Researcher: The target is a DUF1524 domain-containing protein from Moraxella catarrhalis: MVNGKPHVIDPLTGKLEDATKYKVAVDHILPKSYFTKESRFSQLPKEVQNSIMNSPDNLQPMLHSANSSKGSKIEFNNSGWETWREQKVNAGYKAYLKRTQDETAKKLQLEYKKHGIK

The starting binder is a nanobody, numbered sequentially rather than by an antibody scheme: QVQLQESGGGLVQPGGSLRLSCAASGRQNNAGYGSWFRQAPGKEREFVAVAAVFEVEIFYADSVQGRFTVSRDDAKNTVYLQMNSLKPEDTAVYYCAIKHQFMKMIQFNYWGQGTQVTVSA

A model of the two together, with the target as the first chain:
Amino acid sequence: MVNGKPHVIDPLTGKLEDATKYKVAVDHILPKSYFTKESRFSQLPKEVQNSIMNSPDNLQPMLHSANSSKGSKIEFNNSGWETWREQKVNAGYKAYLKRTQDETAKKLQLEYKKHGIK
Amino acid sequence: QVQLQESGGGLVQPGGSLRLSCAASGRQNNAGYGSWFRQAPGKEREFVAVAAVFEVEIFYADSVQGRFTVSRDDAKNTVYLQMNSLKPEDTAVYYCAIKHQFMKMIQFNYWGQGTQVTVSA
């Protein structure tokens, strides 16, 4: 099917697209700013901080321009990353972002418990 | 399916250097992106580095920042981890991983078998 060519999900269609001719970035699905704005985060050991932010589940390849548009937006409530290139971000893709962001935030809360941080 | 094979590990003295390679074979669709993790005996696997193929953003763990560099050879579908100024605390099995993405937002992380790095006098 795919033979060594990079692919990413197109945020507008929700479909897997060949990214060979495009600039691809590393996206933190739950953005790094979410962690750094959390006052308790700095109390975790540095290794734990890095491992949760950069968990494989919280990382994805993404078109660079799409990643720039997403920025630090989070899919909490009924808002988040709404448009890119003047088009609506795919609803299924927004749901994926939300699920992943929620799961990663839950992992962070578990780390706080594990390390006795309130 | 995707197979990842790490190589380049070995025994080195403190201050030395090693270059690890991660070669991907089989069906892969995220070859433009790669990550490195390591696991010392009795410890949990920890993050080392992640980069996209076009090097727009590269992230390193604080403990390796300035000493380790990730790079990629697209023609060989291979990701490298250059490890300089090695310390005994860098001793671990090193793993590479990629994310394979599917329709309907199904994604899997694939891991290599690991390569041992030992830093000791």

How does it sit?

Modeller: All structures and outcomes here come from computed complexes, not measurements. In the binder, Y33 of CDR1 rests on target V26 and P61. CDR2 lies along target Y22 to H28, CDR3 reaches target I9, P61 and Y96, and framework F37 and W111 meet target P56.

Researcher: Is Y33A harmful or helpful to the complex?

Modeller: Predicted to be very harmful. The tyrosine ring covers target V26 and P61, whereas the alanine mutant cannot be placed reliably. A methyl group probably leaves too much of that nonpolar patch bare. The start remains our reference, the best design so far.

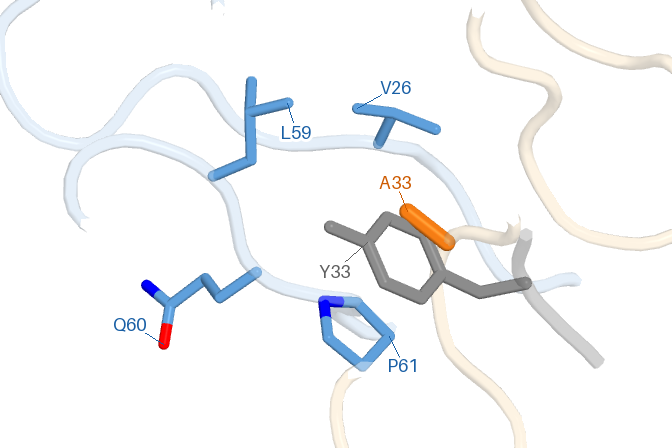
Y33A on the earlier design's pose, with the old side chain gray, the new one orange, and target V26, L59, Q60 and P61 blue. Throughout, dashed lines are the polar contacts of just the one model drawn; the text follows the consensus of the predictions, so the two can differ.

Researcher: Is N109F expected to keep, gain or lose binding?

Modeller: It is expected to lose binding. N109 in CDR3 touches target P56 and hydrogen-bonds to target D57. Phenylalanine cannot make that bond, which may explain the loss, though the mutant's pose is uncertain.

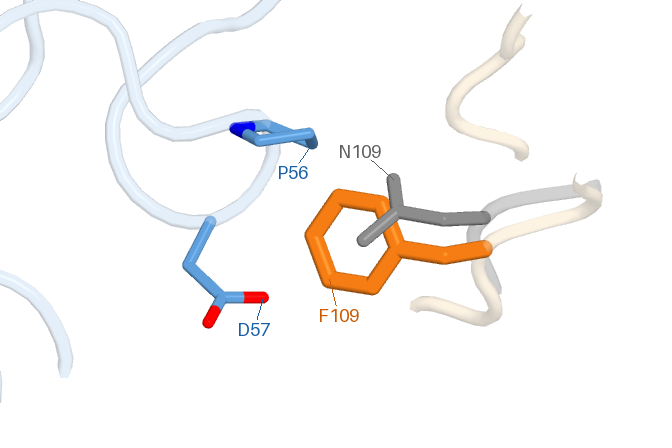
N109F beside target P56 and D57.

Researcher: Should G32S enhance or reduce affinity?

Modeller: It is expected to enhance it. G32 in CDR1 only grazes target P6, while serine hydrogen-bonds to the backbone of target H7 and rests against P61. Binder N30 also gains a backbone bond with target H7, so the small polar side chain may help align the loop with that strand. G32S joins the reference.

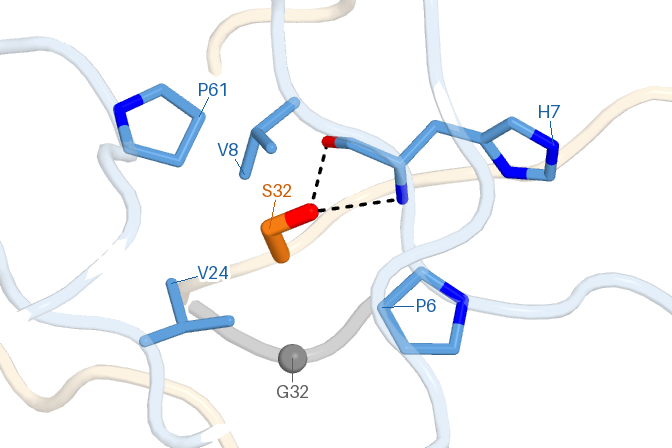
G32S with target P6, H7, V8, V24 and P61.

Researcher: Does the N30K mutant bind more tightly or more loosely than that reference?

Modeller: More loosely, by prediction. N30 lies against target H7 and pairs with its backbone, but lysine contacts target G4 instead. Lysine has the same backbone groups, so losing that bond suggests the long, charged side chain shifts the loop.

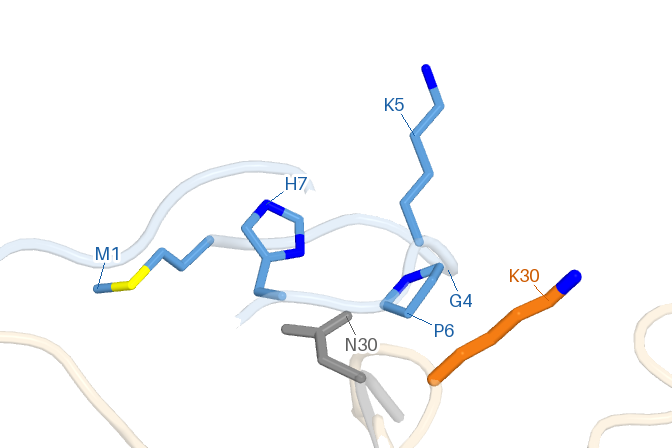
N30K near target G4, K5, P6 and H7.

Researcher: Is Q101Y predicted to strengthen or weaken binding?

Modeller: Predicted to strengthen it. Q101 in CDR3 sits against target I9 and P61. Tyrosine keeps both and adds target L16, plausibly because a broad ring covers this hydrophobic patch better than an amide. Elsewhere, binder C22 and A24 pick up target M1, while a few CDR3 contacts go. Q101Y is carried forward with G32S.

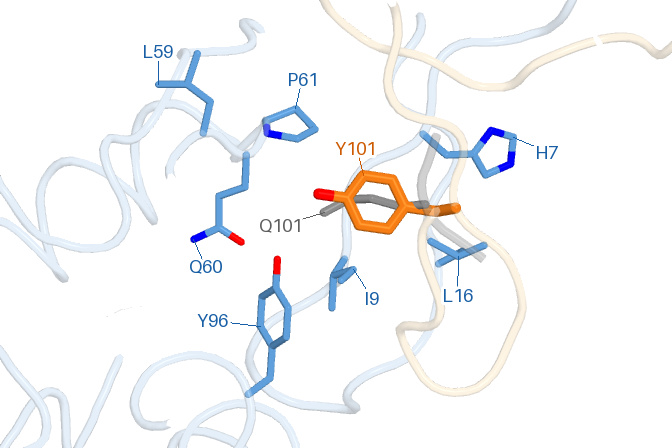
Q101Y among target residues including I9, L16 and P61.

Researcher: Would N30Q be worth keeping?

Modeller: No, predicted binding declines sharply. Glutamine keeps the amide but is one carbon longer. The backbone pairing with target H7 disappears, leaving only glancing contact with target N3, K5 and H7, and binder C22 and A24 let go of target M1. As with lysine, the extra length may not fit this loop.

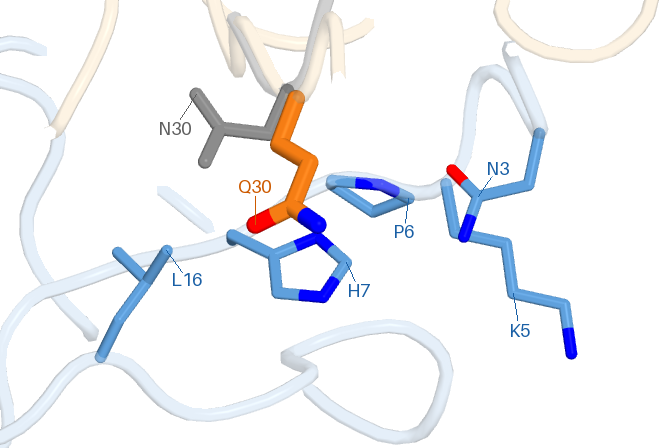
N30Q near target N3, K5, P6 and H7.

Researcher: Does V50I help or harm the complex?

Modeller: It is predicted to help. Both side chains at this CDR2 position touch target V26, so the direct contact does not explain the gain. Nearby, binder F47 gains target L59, binder V56 gains target V24, and binder E57 trades a bond to the backbone of target V26 for backbone pairing with V24. The extra carbon may settle CDR2 differently along that strand. V50I enters the reference, despite a lost salt bridge between binder E44 and target K114.

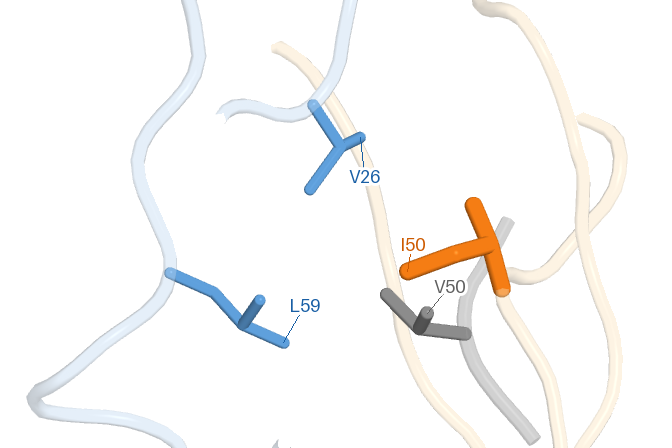
V50I with target V26 and L59.

Researcher: Is E57F expected to be affinity-enhancing or affinity-reducing?

Modeller: Expected to be strongly reducing. Besides its backbone pairing with target V24, E57 rests on target A25 and hydrogen-bonds to H64. The mutant has no dependable pose. A phenyl ring cannot replace the carboxylate's hydrogen bond, and its bulk may also disturb the pairing.

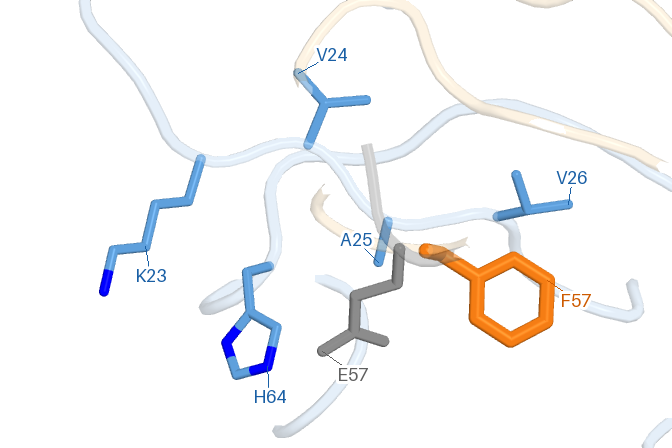
E57F beside target K23 to V26 and H64.

Researcher: Would G34I make binding tighter or looser than the reference?

Modeller: Much looser, as modelled. G34 in CDR1 just brushes target M1, and isoleucine makes similarly faint contact with target V2. Binder C22 and A24 lose target M1, and binder F47 loses target L59. There may be no room for a branched side chain without rearranging the neighbours.

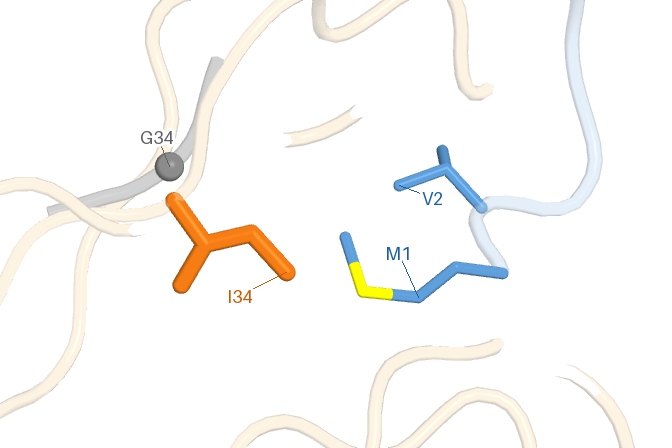
G34I with target M1 and V2.

Researcher: Does Q28Y strengthen or weaken binding?

Modeller: It is predicted to weaken it greatly. Q28 in CDR1 hydrogen-bonds to the backbone of target N3 and lies against N3 and G4. With tyrosine, no trustworthy arrangement emerges. A flexible amide presumably suits this exposed backbone better than a rigid ring.

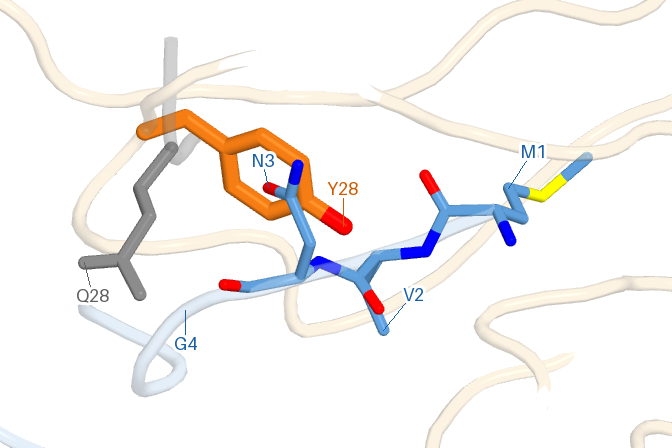
Q28Y laid onto the earlier design's pose, with target M1 to G4.

Researcher: If G26L were adopted, would binding benefit?

Modeller: No, computed binding falls steeply. G26 in CDR1 hardly meets target N3, and the mutant's placement is unresolved, so contacts offer no explanation. Glycine may allow a backbone turn that leucine resists.

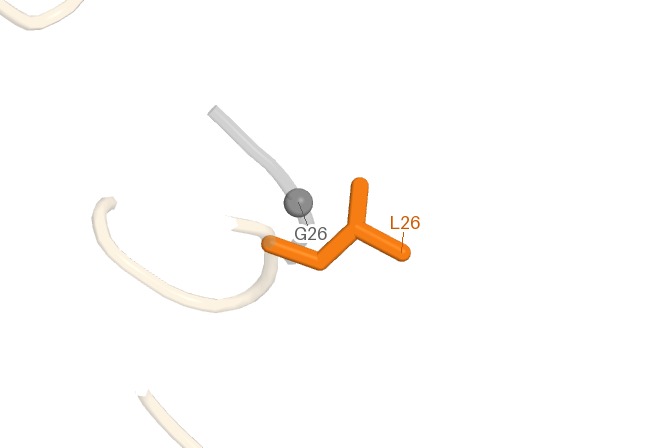
G26L, with no target residue close enough to be drawn.

Researcher: Is V53L helpful or harmful?

Modeller: Harmful, in the prediction. Either side chain at this CDR2 position touches target V2, but with leucine, binder C22, A24 and I98 all lose target M1. The longer side chain may nudge the target's N-terminus out of place.

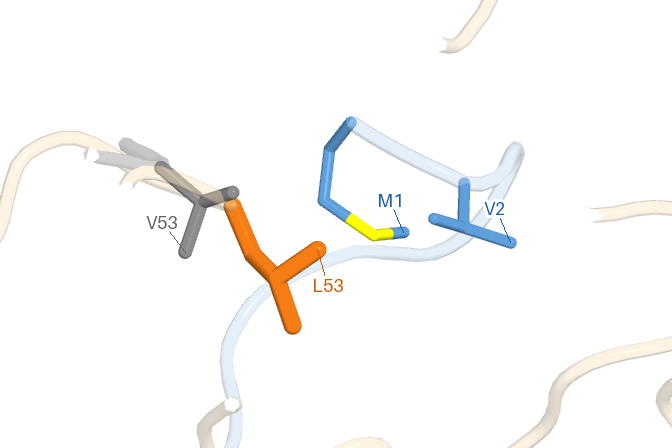
V53L beside target M1 and V2.

Researcher: Should the F54E mutant keep, gain or lose binding?

Modeller: It is expected to lose a great deal. F54 in CDR2 lies on target V2 and P6, whereas glutamate only skims target T20, Y22 and K23. A charged group is probably a poor substitute on that nonpolar surface. Some contacts with target M1 go too, and the returning salt bridge from binder E44 to target K114 does not compensate.

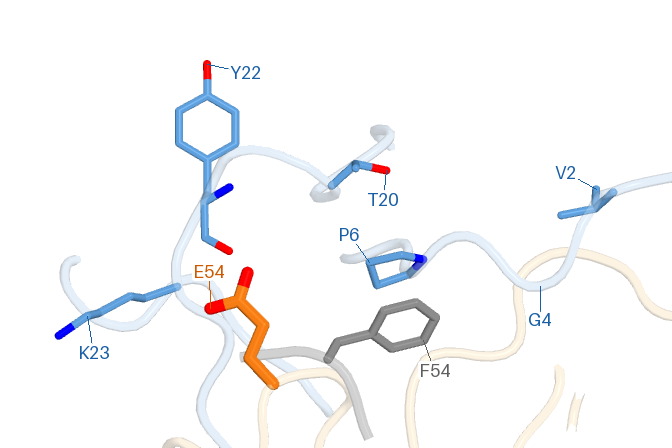
F54E with target V2, G4, P6, T20, Y22 and K23.

Researcher: Would A31G enhance affinity or reduce it?

Modeller: A large reduction is expected. Alanine and glycine alike make only light contact with the target's first few residues, yet binder C22, A24 and V79 lose target M1. Removing the methyl group may make CDR1 too flexible to hold that segment.

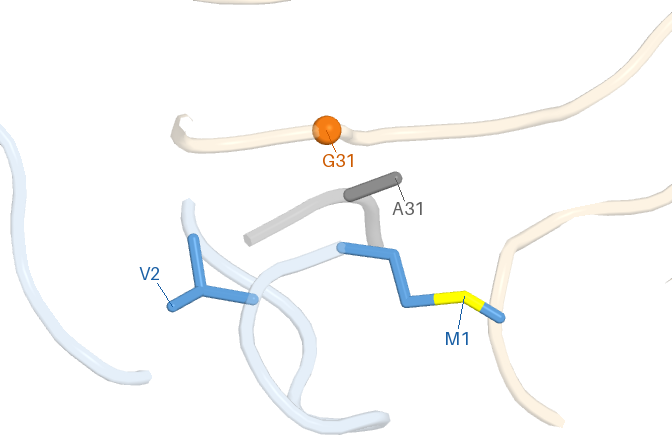
A31G near target M1 and V2.

Researcher: Does the M105L mutant hold the target more tightly or more loosely?

Modeller: Far more loosely, by prediction. M105 in CDR3 nestles against target I9, G92 and Y93, and the leucine mutant finds no convincing pose. Both residues are hydrophobic, so shape is the likelier cause: slender, flexible methionine may fit where a branched side chain cannot.

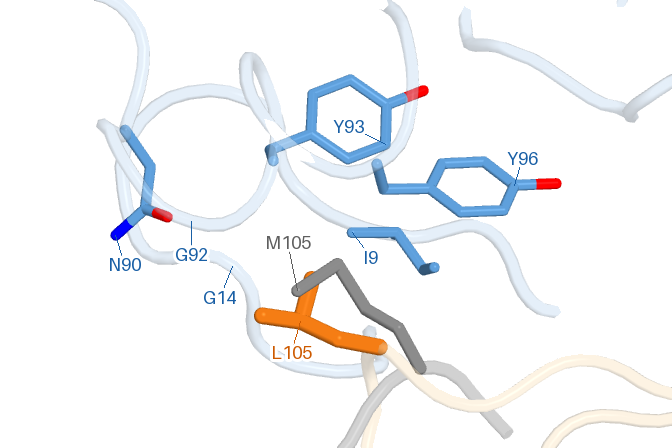
M105L among target residues including I9, G92, Y93 and Y96.

Researcher: Is E57Y predicted to strengthen or weaken binding?

Modeller: Predicted to weaken it severely. Glutamate engages target V24, A25 and H64, while this mutant, like E57F, cannot be positioned with confidence. Adding a hydroxyl does not rescue the ring, which suggests that the site needs glutamate's charge, its slimmer shape, or both.

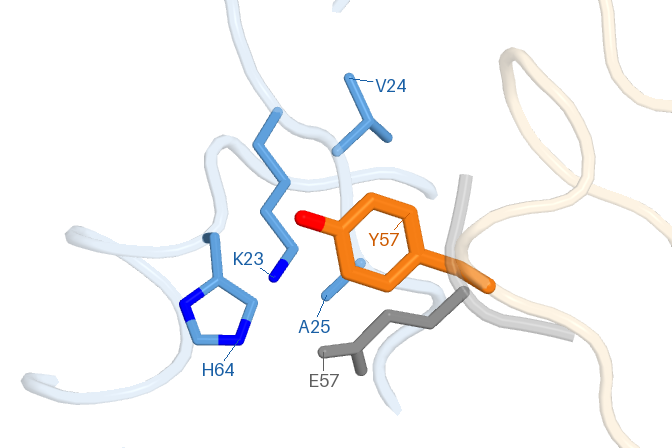
E57Y laid onto the earlier design's pose, with target K23, V24, A25 and H64.

Researcher: Which design comes out best overall?

Modeller: G32S/V50I/Q101Y, which has a confidently modelled interface and is predicted to bind far better than the start: QVQLQESGGGLVQPGGSLRLSCAASGRQNNASYGSWFRQAPGKEREFVAIAAVFEVEIFYADSVQGRFTVSRDDAKNTVYLQMNSLKPEDTAVYYCAIKHYFMKMIQFNYWGQGTQVTVSA

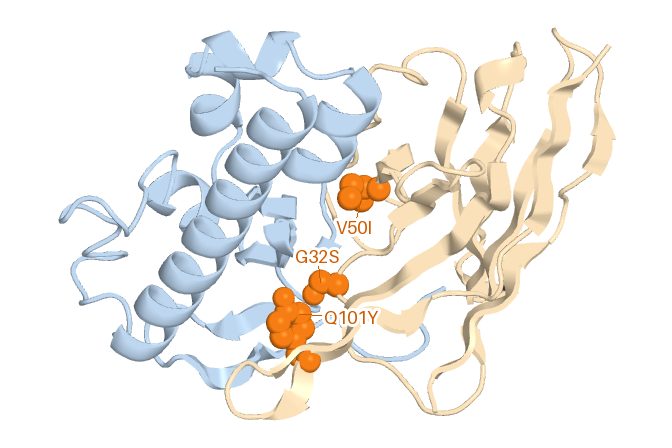
The whole final complex, with the target pale blue, the binder pale orange and the G32S/V50I/Q101Y side chains as orange spheres.

Researcher: What does this target want from a binder?

Modeller: The predictions favor hydrophobic cover of the proper shape. That means aromatic rings at binder 33 for target V26 and P61, at 101 for target I9, L16 and P61, and at 54 for target V2 and P6. Isoleucine at 50 suits target V26, and methionine at 105 suits target I9, G92 and Y93.

They also favor polar residues that bond to the target's backbone: binder Q28 at target N3, binder N30 and S32 at target H7, and binder E57 at target V24, with a further bond to H64.

Several weaker mutants lose contacts with target M1, but those deserve caution. They involve binder residues normally buried in a nanobody's core, such as C22, and this target sequence may be only one domain of a longer chain.

The predictions argue against rings at binder 28, 57 and 109, longer side chains at 30 and 53, bulk in place of G26 or G34, glycine at 31, alanine at 33 and a negative charge at 54. Even conservative swaps depend on the site: V50I improves modelled binding, while N30Q, V53L and M105L reduce it.